Interviewer: The target is a flavoprotein domain-containing protein from Actinomycetota.

Target sequence: MNRRTLYLVACAAPPARHVSVGIRAAQAAGWDVCLILTPAAYRWAVEDAEGEIEELRELTGHPVRHSYKLPSEADVLPAADAFLVAPATFNTLNKWAQGAADTLALGLITEAIGLGKPIVALPSFNTAQARHPVFERSIATLREAGVNVVLGEGKYVPRPPGQGRPREFPWQLALDALPTGKQP

Starting nanobody, numbered sequentially along the chain: QVQLVESGGGLVQAGGSLRLSCAASGRTDSIIAMGWFRQAPGKERDIVAAIFLKGGITYYADSVKGRFTISRDNAKNTVYLQMNSLKPEDTAVYYCNAGDSWLSIFDRGGSWGQGTQVTVSS

Modelled complex:
């Protein structure tokens, strides 16, 4: 009844193809979920399965947003109380740490930092990407800004290239790091 | 209530520069973001640039990147649009918009000014 709004920002990594699992888990935790897709995640959804975007809209009860609104569009989302970025790709984490806002997804999560909203990021990347010299700096920057990056032992641990297990992506672990969706 | 007053428009030759101002008054404490839009005759009102007032994060439409710069003076509740290397296709009425969120700017849900005409002659 008195549900808080969660913006779920899904990026283009294999677990995004199972984002309905994350949506249902968030709803079970009491959230009114609004789905935001990065441009690439949106393209995957449209190209992989006819009707998937409409199914996701029906599941959440809200428009699936993936771009800044065109002048003729009337899509309106309720205001977010919290943010979950999952899966958060290496590309998104790096752009986000630099303050990029060139896409709707990046603009919203960059604003969320400035407003001090609760933010959890559940990464999805491989061990080769983790060796890039920018990686630790980007994670440190986001953590310093108040983002709870669910990375490390007992949390998300990356696997070698080609060895991902997208159906084992730990959606509930990230949701457990958020406040509850129900009002006290 | 928020009131927005644009100024600084005018006639300029191609390659020239103009600086637009948008002064906000009234209940300005709820303003989180401000943006500039433009509307050419027979066209829809399109976003040009936006700025997040708390952190200075900006957005630019592709057609103006590298030529236009949005900036703010929070003490004066004013945003500016510096327009350089102007082209005839930049001719439009330019509108200021102020919203209580980043998304509200892009969804055109904020408060609007009256607009200021910019005309770029060849």
């Amino acid at each position: 009844m008195n549900r808080r709004t969660l913006y779920l920002v899904a990026c283009a990594a294999p677990p995004a193809r199972h984002v309905s699992v994350g949506i249902r888990a968030a709803q079970a935790a009491g959230w009114d979920v609004c789905l935001i897709l990065t441009p690439a995640a949106y393209r995957w959804a449209v190209e992989d399965a006819e009707g998937e975007i409409e199914e996701l809209r029906e599941l959440t009860g809200h428009p699936v947003r993936h771009s800044y609104k065109l002048p003729s569009e009337a899509d309106v989302l309720p205001a977010a109380d919290a943010f979950l970025v999952a899966p958060a790709t290496f590309n998104t984490l790096n752009k986000w740490a630099q303050g990029a806002a060139d896409t709707l997804a990046l603009g919203l999560i960059t604003e969320a930092i400035g407003l001090g909203k609760p933010i959890v990021a559940l990464p999805s990347f491989n061990t080769a990407q983790a060796r890039h010299p920018v990686f630790e700096r980007s994670i440190a920057t986001l953590r310093e800004a108040g983002v709870n990056v669910v990375l490390g032992e007992g949390k998300y641990v990356p696997r070698p290239p080609g060895q991902g297990r997208p159906r084992e992506f730990p959606w509930q672990l990230a949701l457990d790091a958020l406040p509850t969706g129900k009002q006290p | 209530q928020v009131q927005l007053v644009e100024s600084g428009g005018g006639l300029v030759q191609a390659g020239g520069s103009l600086r637009l101002s948008c002064a906000a008054s009234g209940r300005t404490d709820s303003i989180i973001a401000m943006g500039w839009f433009r509307q050419a005759p027979g066209k829809e009102r399109d976003i040009v640039a936006a700025i997040f007032l708390k952190g200075g994060i900006t957005y630019y439409a592709d057609s103006v990147k590298g030529r236009f710069t949005i900036s703010r003076d929070n003490a004066k509740n004013t945003v500016y649009l510096q327009m350089n290397s102007l082209k005839p296709e930049d001719t439009a009425v330019y509108y200021c918009n102020a919203g209580d969120s980043w998304l509200s700017i892009f969804d055109r849900g904020g408060s609007w000014g009256q607009g200021t005409q910019v005309t770029v002659s060849s």

Designer: Every structure and binding outcome here comes from computation, and none from an assay.

Interviewer: What does D107Q do in the first round?

Designer: It is computed to be strongly unfavorable. The binder's D107, in CDR3, forms a salt bridge with target R65. Glutamine lacks the charge, which may be why the model can no longer place the nanobody reliably.

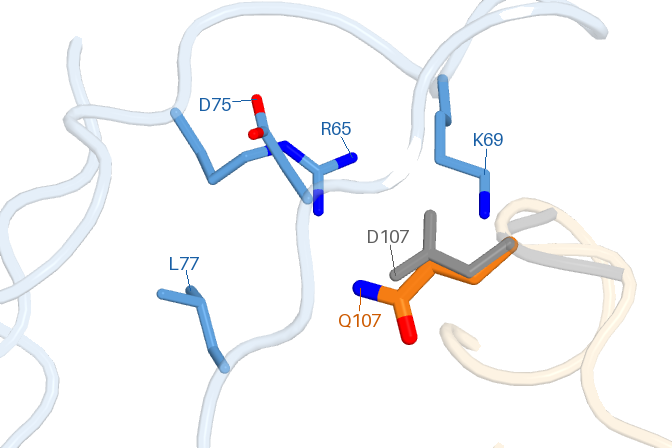
D107Q overlaid on the starting pose near target R65 and D75, with the old side chain gray, the new one orange and target residues blue. In every panel, a dashed line is a polar contact in that particular model; the discussion ignores those that don't recur across predictions.

Interviewer: And R108Q, next door?

Designer: It badly underperforms in silico. Arginine lies against target L70 and P71, probably using its long hydrocarbon stem. With the shorter glutamine, no dependable pose emerges.

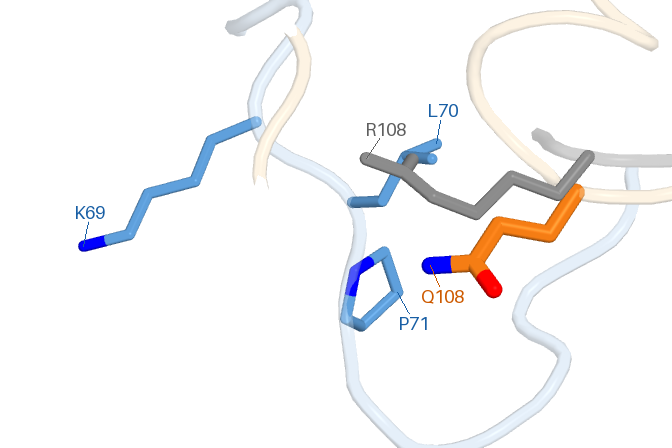
R108Q beside target K69, L70 and P71.

Interviewer: How does I32M/K54Y/S101E/W102N fare?

Designer: The modelled interface deteriorates sharply, leaving the placement uncertain. The binder's W102 rests on target Y68, G107 and E111, and hydrogen-bonds to Y68 and, through backbone, E111. Asparagine cannot cover that surface, and S101E puts an acid near target E111. Both are suspects, though neither is isolated.

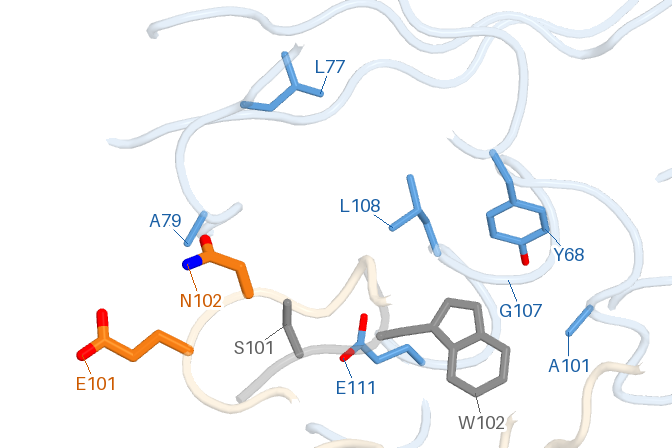
W102N and S101E overlaid on the starting pose near target Y68, G107 and E111.

Interviewer: What about K54Y/I57L/L103M/R108I?

Designer: It is much less likely to bind, by the model, with no settled pose. The binder's K54 and I57 make little or no contact to begin with. I suspect L103M, which alters a hydrophobic fit against target L108, or R108I, which shortens the reach toward target L70 and P71.

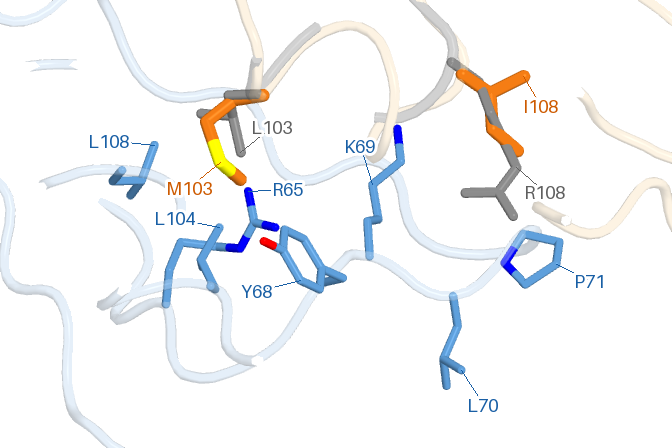
L103M and R108I overlaid on the starting pose near target L70, P71 and L108.

Interviewer: Next is I57V/Y59L/L103Y/F106L.

Designer: That is predicted to be highly deleterious. The binder's Y59 and F106 both press on target Y68, and leucines cannot offer the same flat faces. A bulkier tyrosine also replaces the leucine against target L108. Any of these could explain why the pose becomes unreliable.

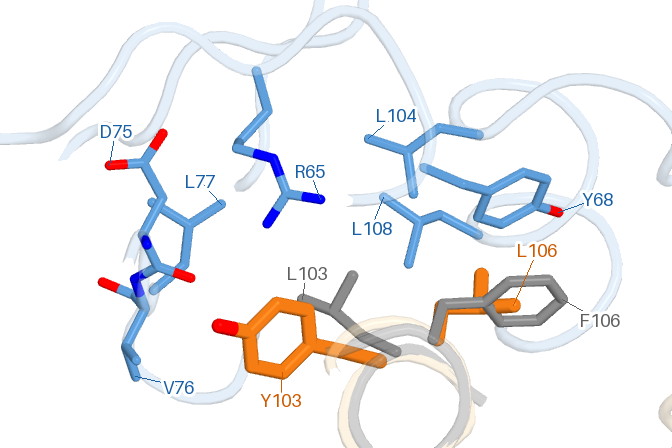
L103Y and F106L overlaid on the starting pose near target Y68, L104 and L108.

Interviewer: And F52S/T58I/F106I/D107F?

Designer: This also underperforms heavily in silico, without a trustworthy pose. It removes the rings lying against target E111 and Y68, along with the charge paired with target R65, so blame cannot be assigned.

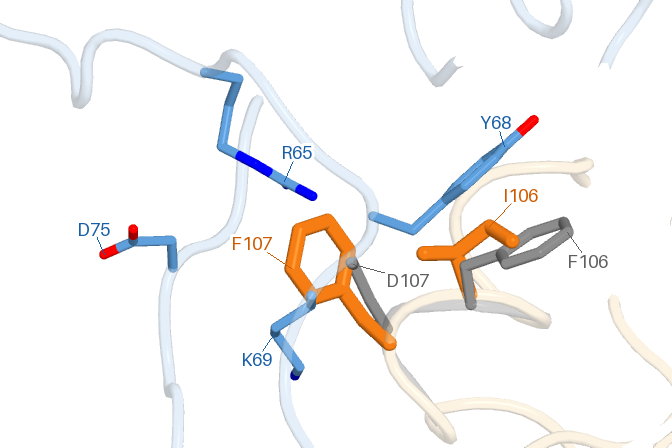
D107F and F106I overlaid on the starting pose near target R65 and Y68.

Interviewer: What happens with F52I/K54R/D107E/R108G?

Designer: It is computed to be very unfavorable, and the docking is unresolved. Glutamate keeps the charge facing target R65 but lengthens the side chain. Meanwhile, the binder gives up F52's ring against target E111 and R108's stem against target L70 and P71.

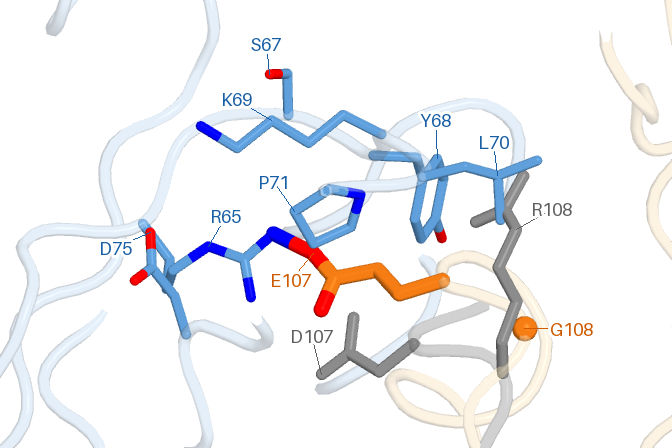
D107E and R108G near target R65, L70 and P71.

Interviewer: What about R108G alone?

Designer: It is less likely to bind, by the model, though the drop is milder. Glycine has no side chain to lay against target L70 and P71, and the pose is again uncertain. The starting design seems to depend on that contact, and it remains the current lead.

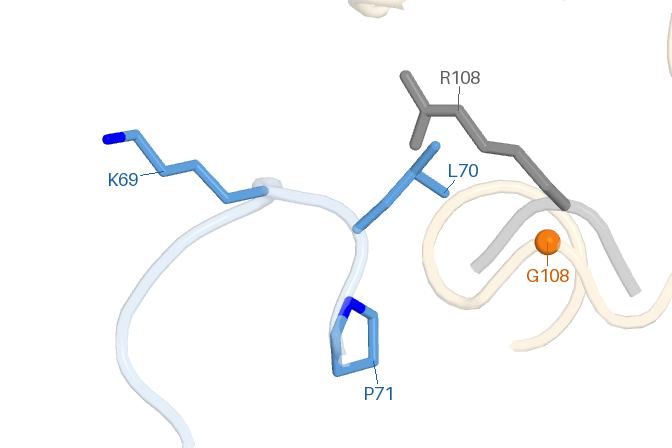
R108G beside target K69, L70 and P71.

Interviewer: And F106K?

Designer: The modelled interface deteriorates severely, and no reliable pose remains. A flexible, charged chain replaces the ring against target Y68. Since this change stands alone, it suggests that the position needs a nonpolar face.

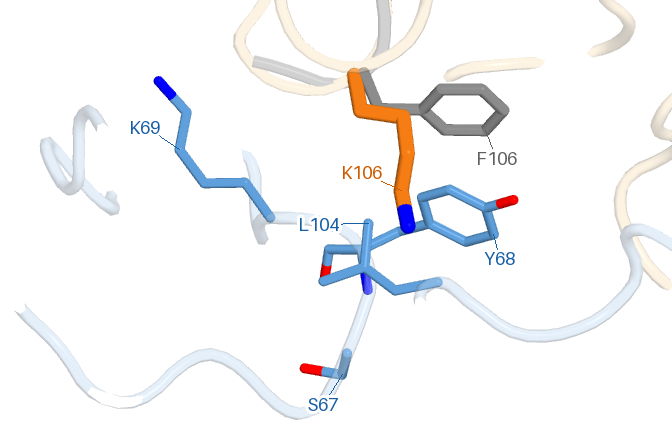
F106K overlaid on the starting pose near target Y68, K69 and L104.

Interviewer: What does I31T do in CDR1?

Designer: It outperforms the start by a wide margin in silico and becomes the current lead. Neither isoleucine nor threonine touches the target consistently, so local contacts don't explain it. Elsewhere, the binder's I57 now meets target G99, L103 reaches target L104, and F106 gains a backbone hydrogen bond to target R65. The smaller, more polar residue may help the loops settle.

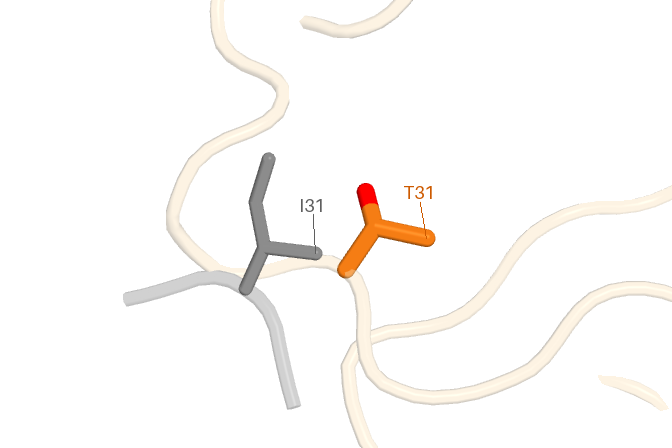
I31T, with no target residue close enough to draw.

Interviewer: With T31 in place, how does L103E fare?

Designer: It is predicted to be strongly deleterious. In the current lead, L103 nestles among target Y7, L77, L104 and L108. Burying a carboxylate in that oily patch is probably costly, and the model finds no convincing pose.

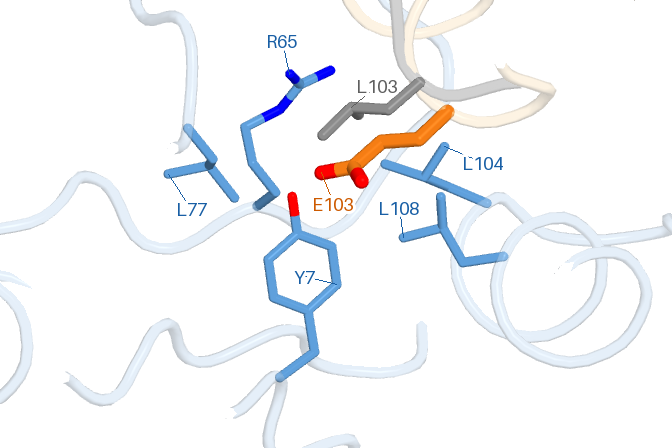
L103E overlaid on the lead's pose among target Y7, L77, L104 and L108.

Interviewer: And T58M/Y59I/S101F/F106T?

Designer: It is far less likely to bind, by the model, and its placement is unclear. The binder's T58 and S101 only graze the target, whereas Y59 lies against target Y68 and D102, and F106 against Y68. Losing those rings is a plausible cause.

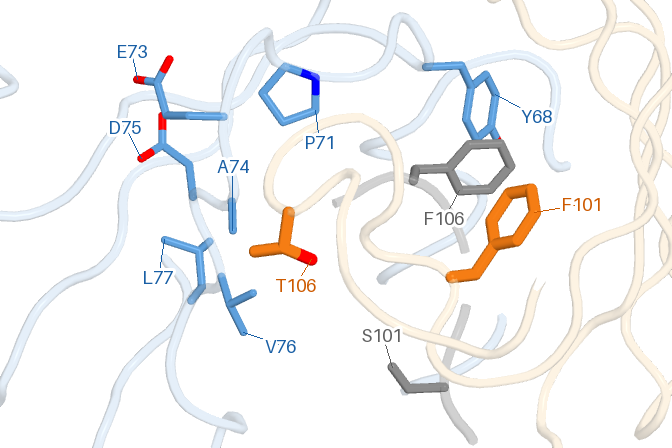
F106T and S101F overlaid on the lead's pose near target Y68, V76 and L77.

Interviewer: What of F52R/T58R/Y59K/F106W?

Designer: It is computed to be markedly unfavorable, with no stable placement. Positive charges might seem suited to target E111 and D102, but they replace the rings of F52 and Y59 that rest there. Tryptophan could also crowd target Y68. The effects cannot be separated.

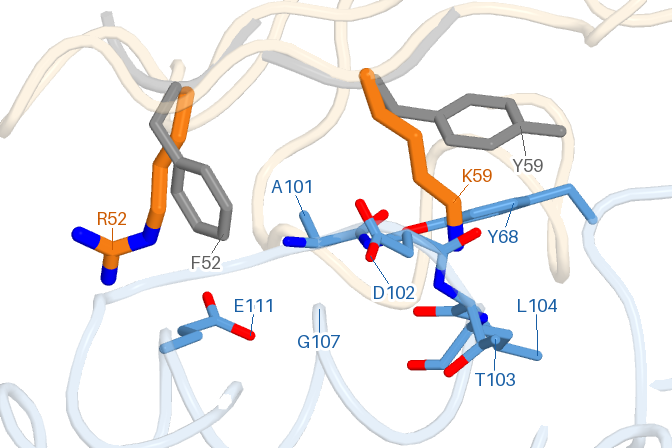
Y59K and F52R overlaid on the lead's pose near target Y68, D102 and E111.

Interviewer: Then comes G99A/I105L/D107Q/R108G.

Designer: The modelled interface improves, and all these changes pass into the current lead. Before them, the binder's D107 simply rests on target V76. Q107 hydrogen-bonds to target R65 and the backbone of L77, and fits against P71, V76 and L77.

There are costs. R108's contacts with target L70 and E73 and its hydrogen bond to the P71 backbone give way to a faint touch on L70, and L103 leaves target L104. The binder's position 99 still makes no consistent contact, and 105 still just brushes target L70.

D107Q and R108G each underperformed alone in the starting design, so context matters. Glycine may let the loop bend to seat glutamine, but T31, A99 or L105 could also contribute.

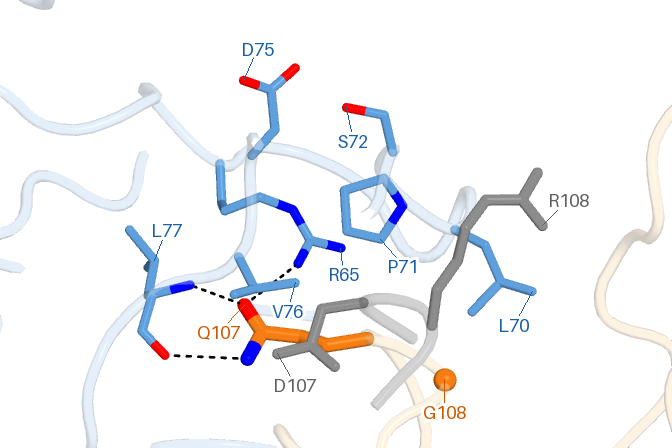
D107Q and R108G near target R65, P71, V76 and L77.

Interviewer: From there, what does I57G/L105F/F106L/G108N do?

Designer: It greatly underperforms in silico, with an uncertain pose. The binder loses I57's side chain against target G99 and F106's ring against target Y68, while adding bulk near target L70. Any of these might be responsible.

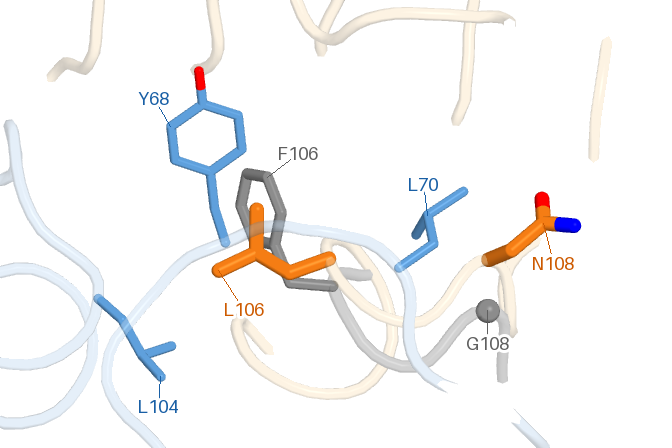
F106L and G108N near target Y68, L70 and L104.

Interviewer: And T58G/S101T/L105V/F106L?

Designer: The prediction is again strongly deleterious, and the pose is doubtful. The binder's T58, S101 and L105 only skim target A101, E111 and L70, respectively. That makes F106L, facing target Y68, the chief suspect, though loop shape could matter too.

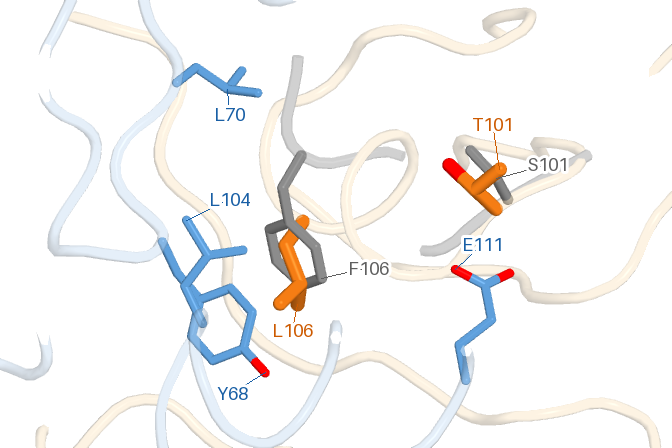
F106L and S101T overlaid on the lead's pose near target Y68 and E111.

Interviewer: How about I32M/F52V/I57F/F106L?

Designer: The modelled interface deteriorates steeply, with no clear placement. Smaller side chains replace the rings against target E111 and Y68, and a larger one faces target G99. F106L appears again, still without a test of its own.

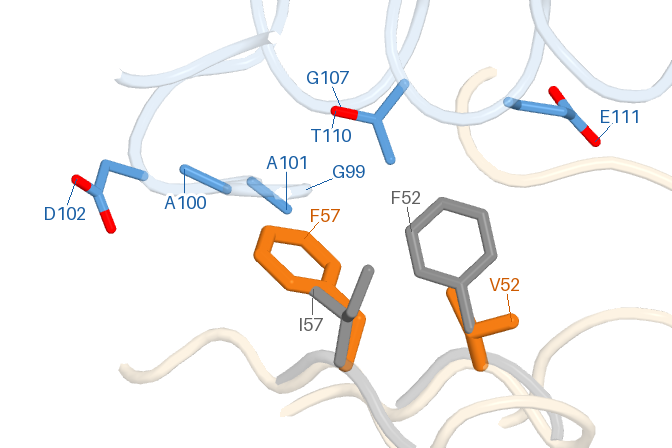
I57F and F52V overlaid on the lead's pose near target G99, T110 and E111.

Interviewer: Which design comes out best overall?

Designer: The one carrying I31T/G99A/I105L/D107Q/R108G. It is far more likely to bind than the start, by the model, although confidence in its interface is only moderate.

Final sequence: QVQLVESGGGLVQAGGSLRLSCAASGRTDSTIAMGWFRQAPGKERDIVAAIFLKGGITYYADSVKGRFTISRDNAKNTVYLQMNSLKPEDTAVYYCNAADSWLSLFQGGGSWGQGTQVTVSS

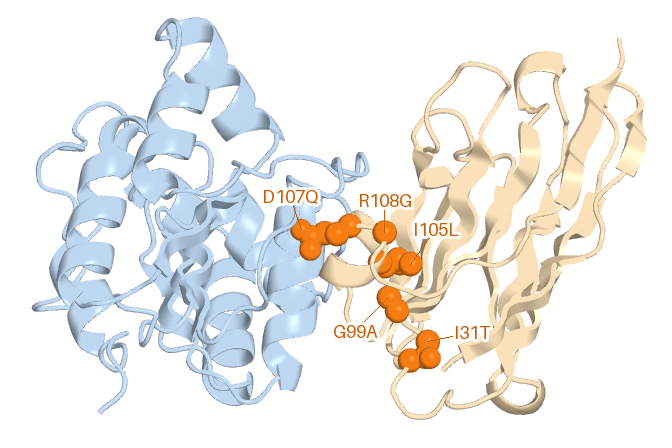
The whole final complex, with the target pale blue, the binder pale orange and side chains that differ from the start as orange spheres.

Interviewer: What does this target want from a binder?

Designer: The predictions favor aromatic side chains around target Y68, supplied by the binder's Y59, W102 and F106, with W102 and F52 also covering target E111. They favor leucine at binder 103 against target Y7, L77 and L108, and retain I57 against target G99. In the framework, F37 and W112 meet target L70, and E44 forms a salt bridge with target K69, though none of these was varied.

Near target R65, the favored arrangement is a hydrogen-bonding glutamine at binder 107 followed by glycine, but only alongside A99, L105 and T31. Threonine at 31 is the clearest predicted gain from a single change, despite making no lasting contact.

The predictions argue against glutamate at binder 103, lysine at 106, and making D107Q or R108G alone in the starting design. Every variant that replaces an interface aromatic also underperforms in silico, although most of that evidence comes from combined changes.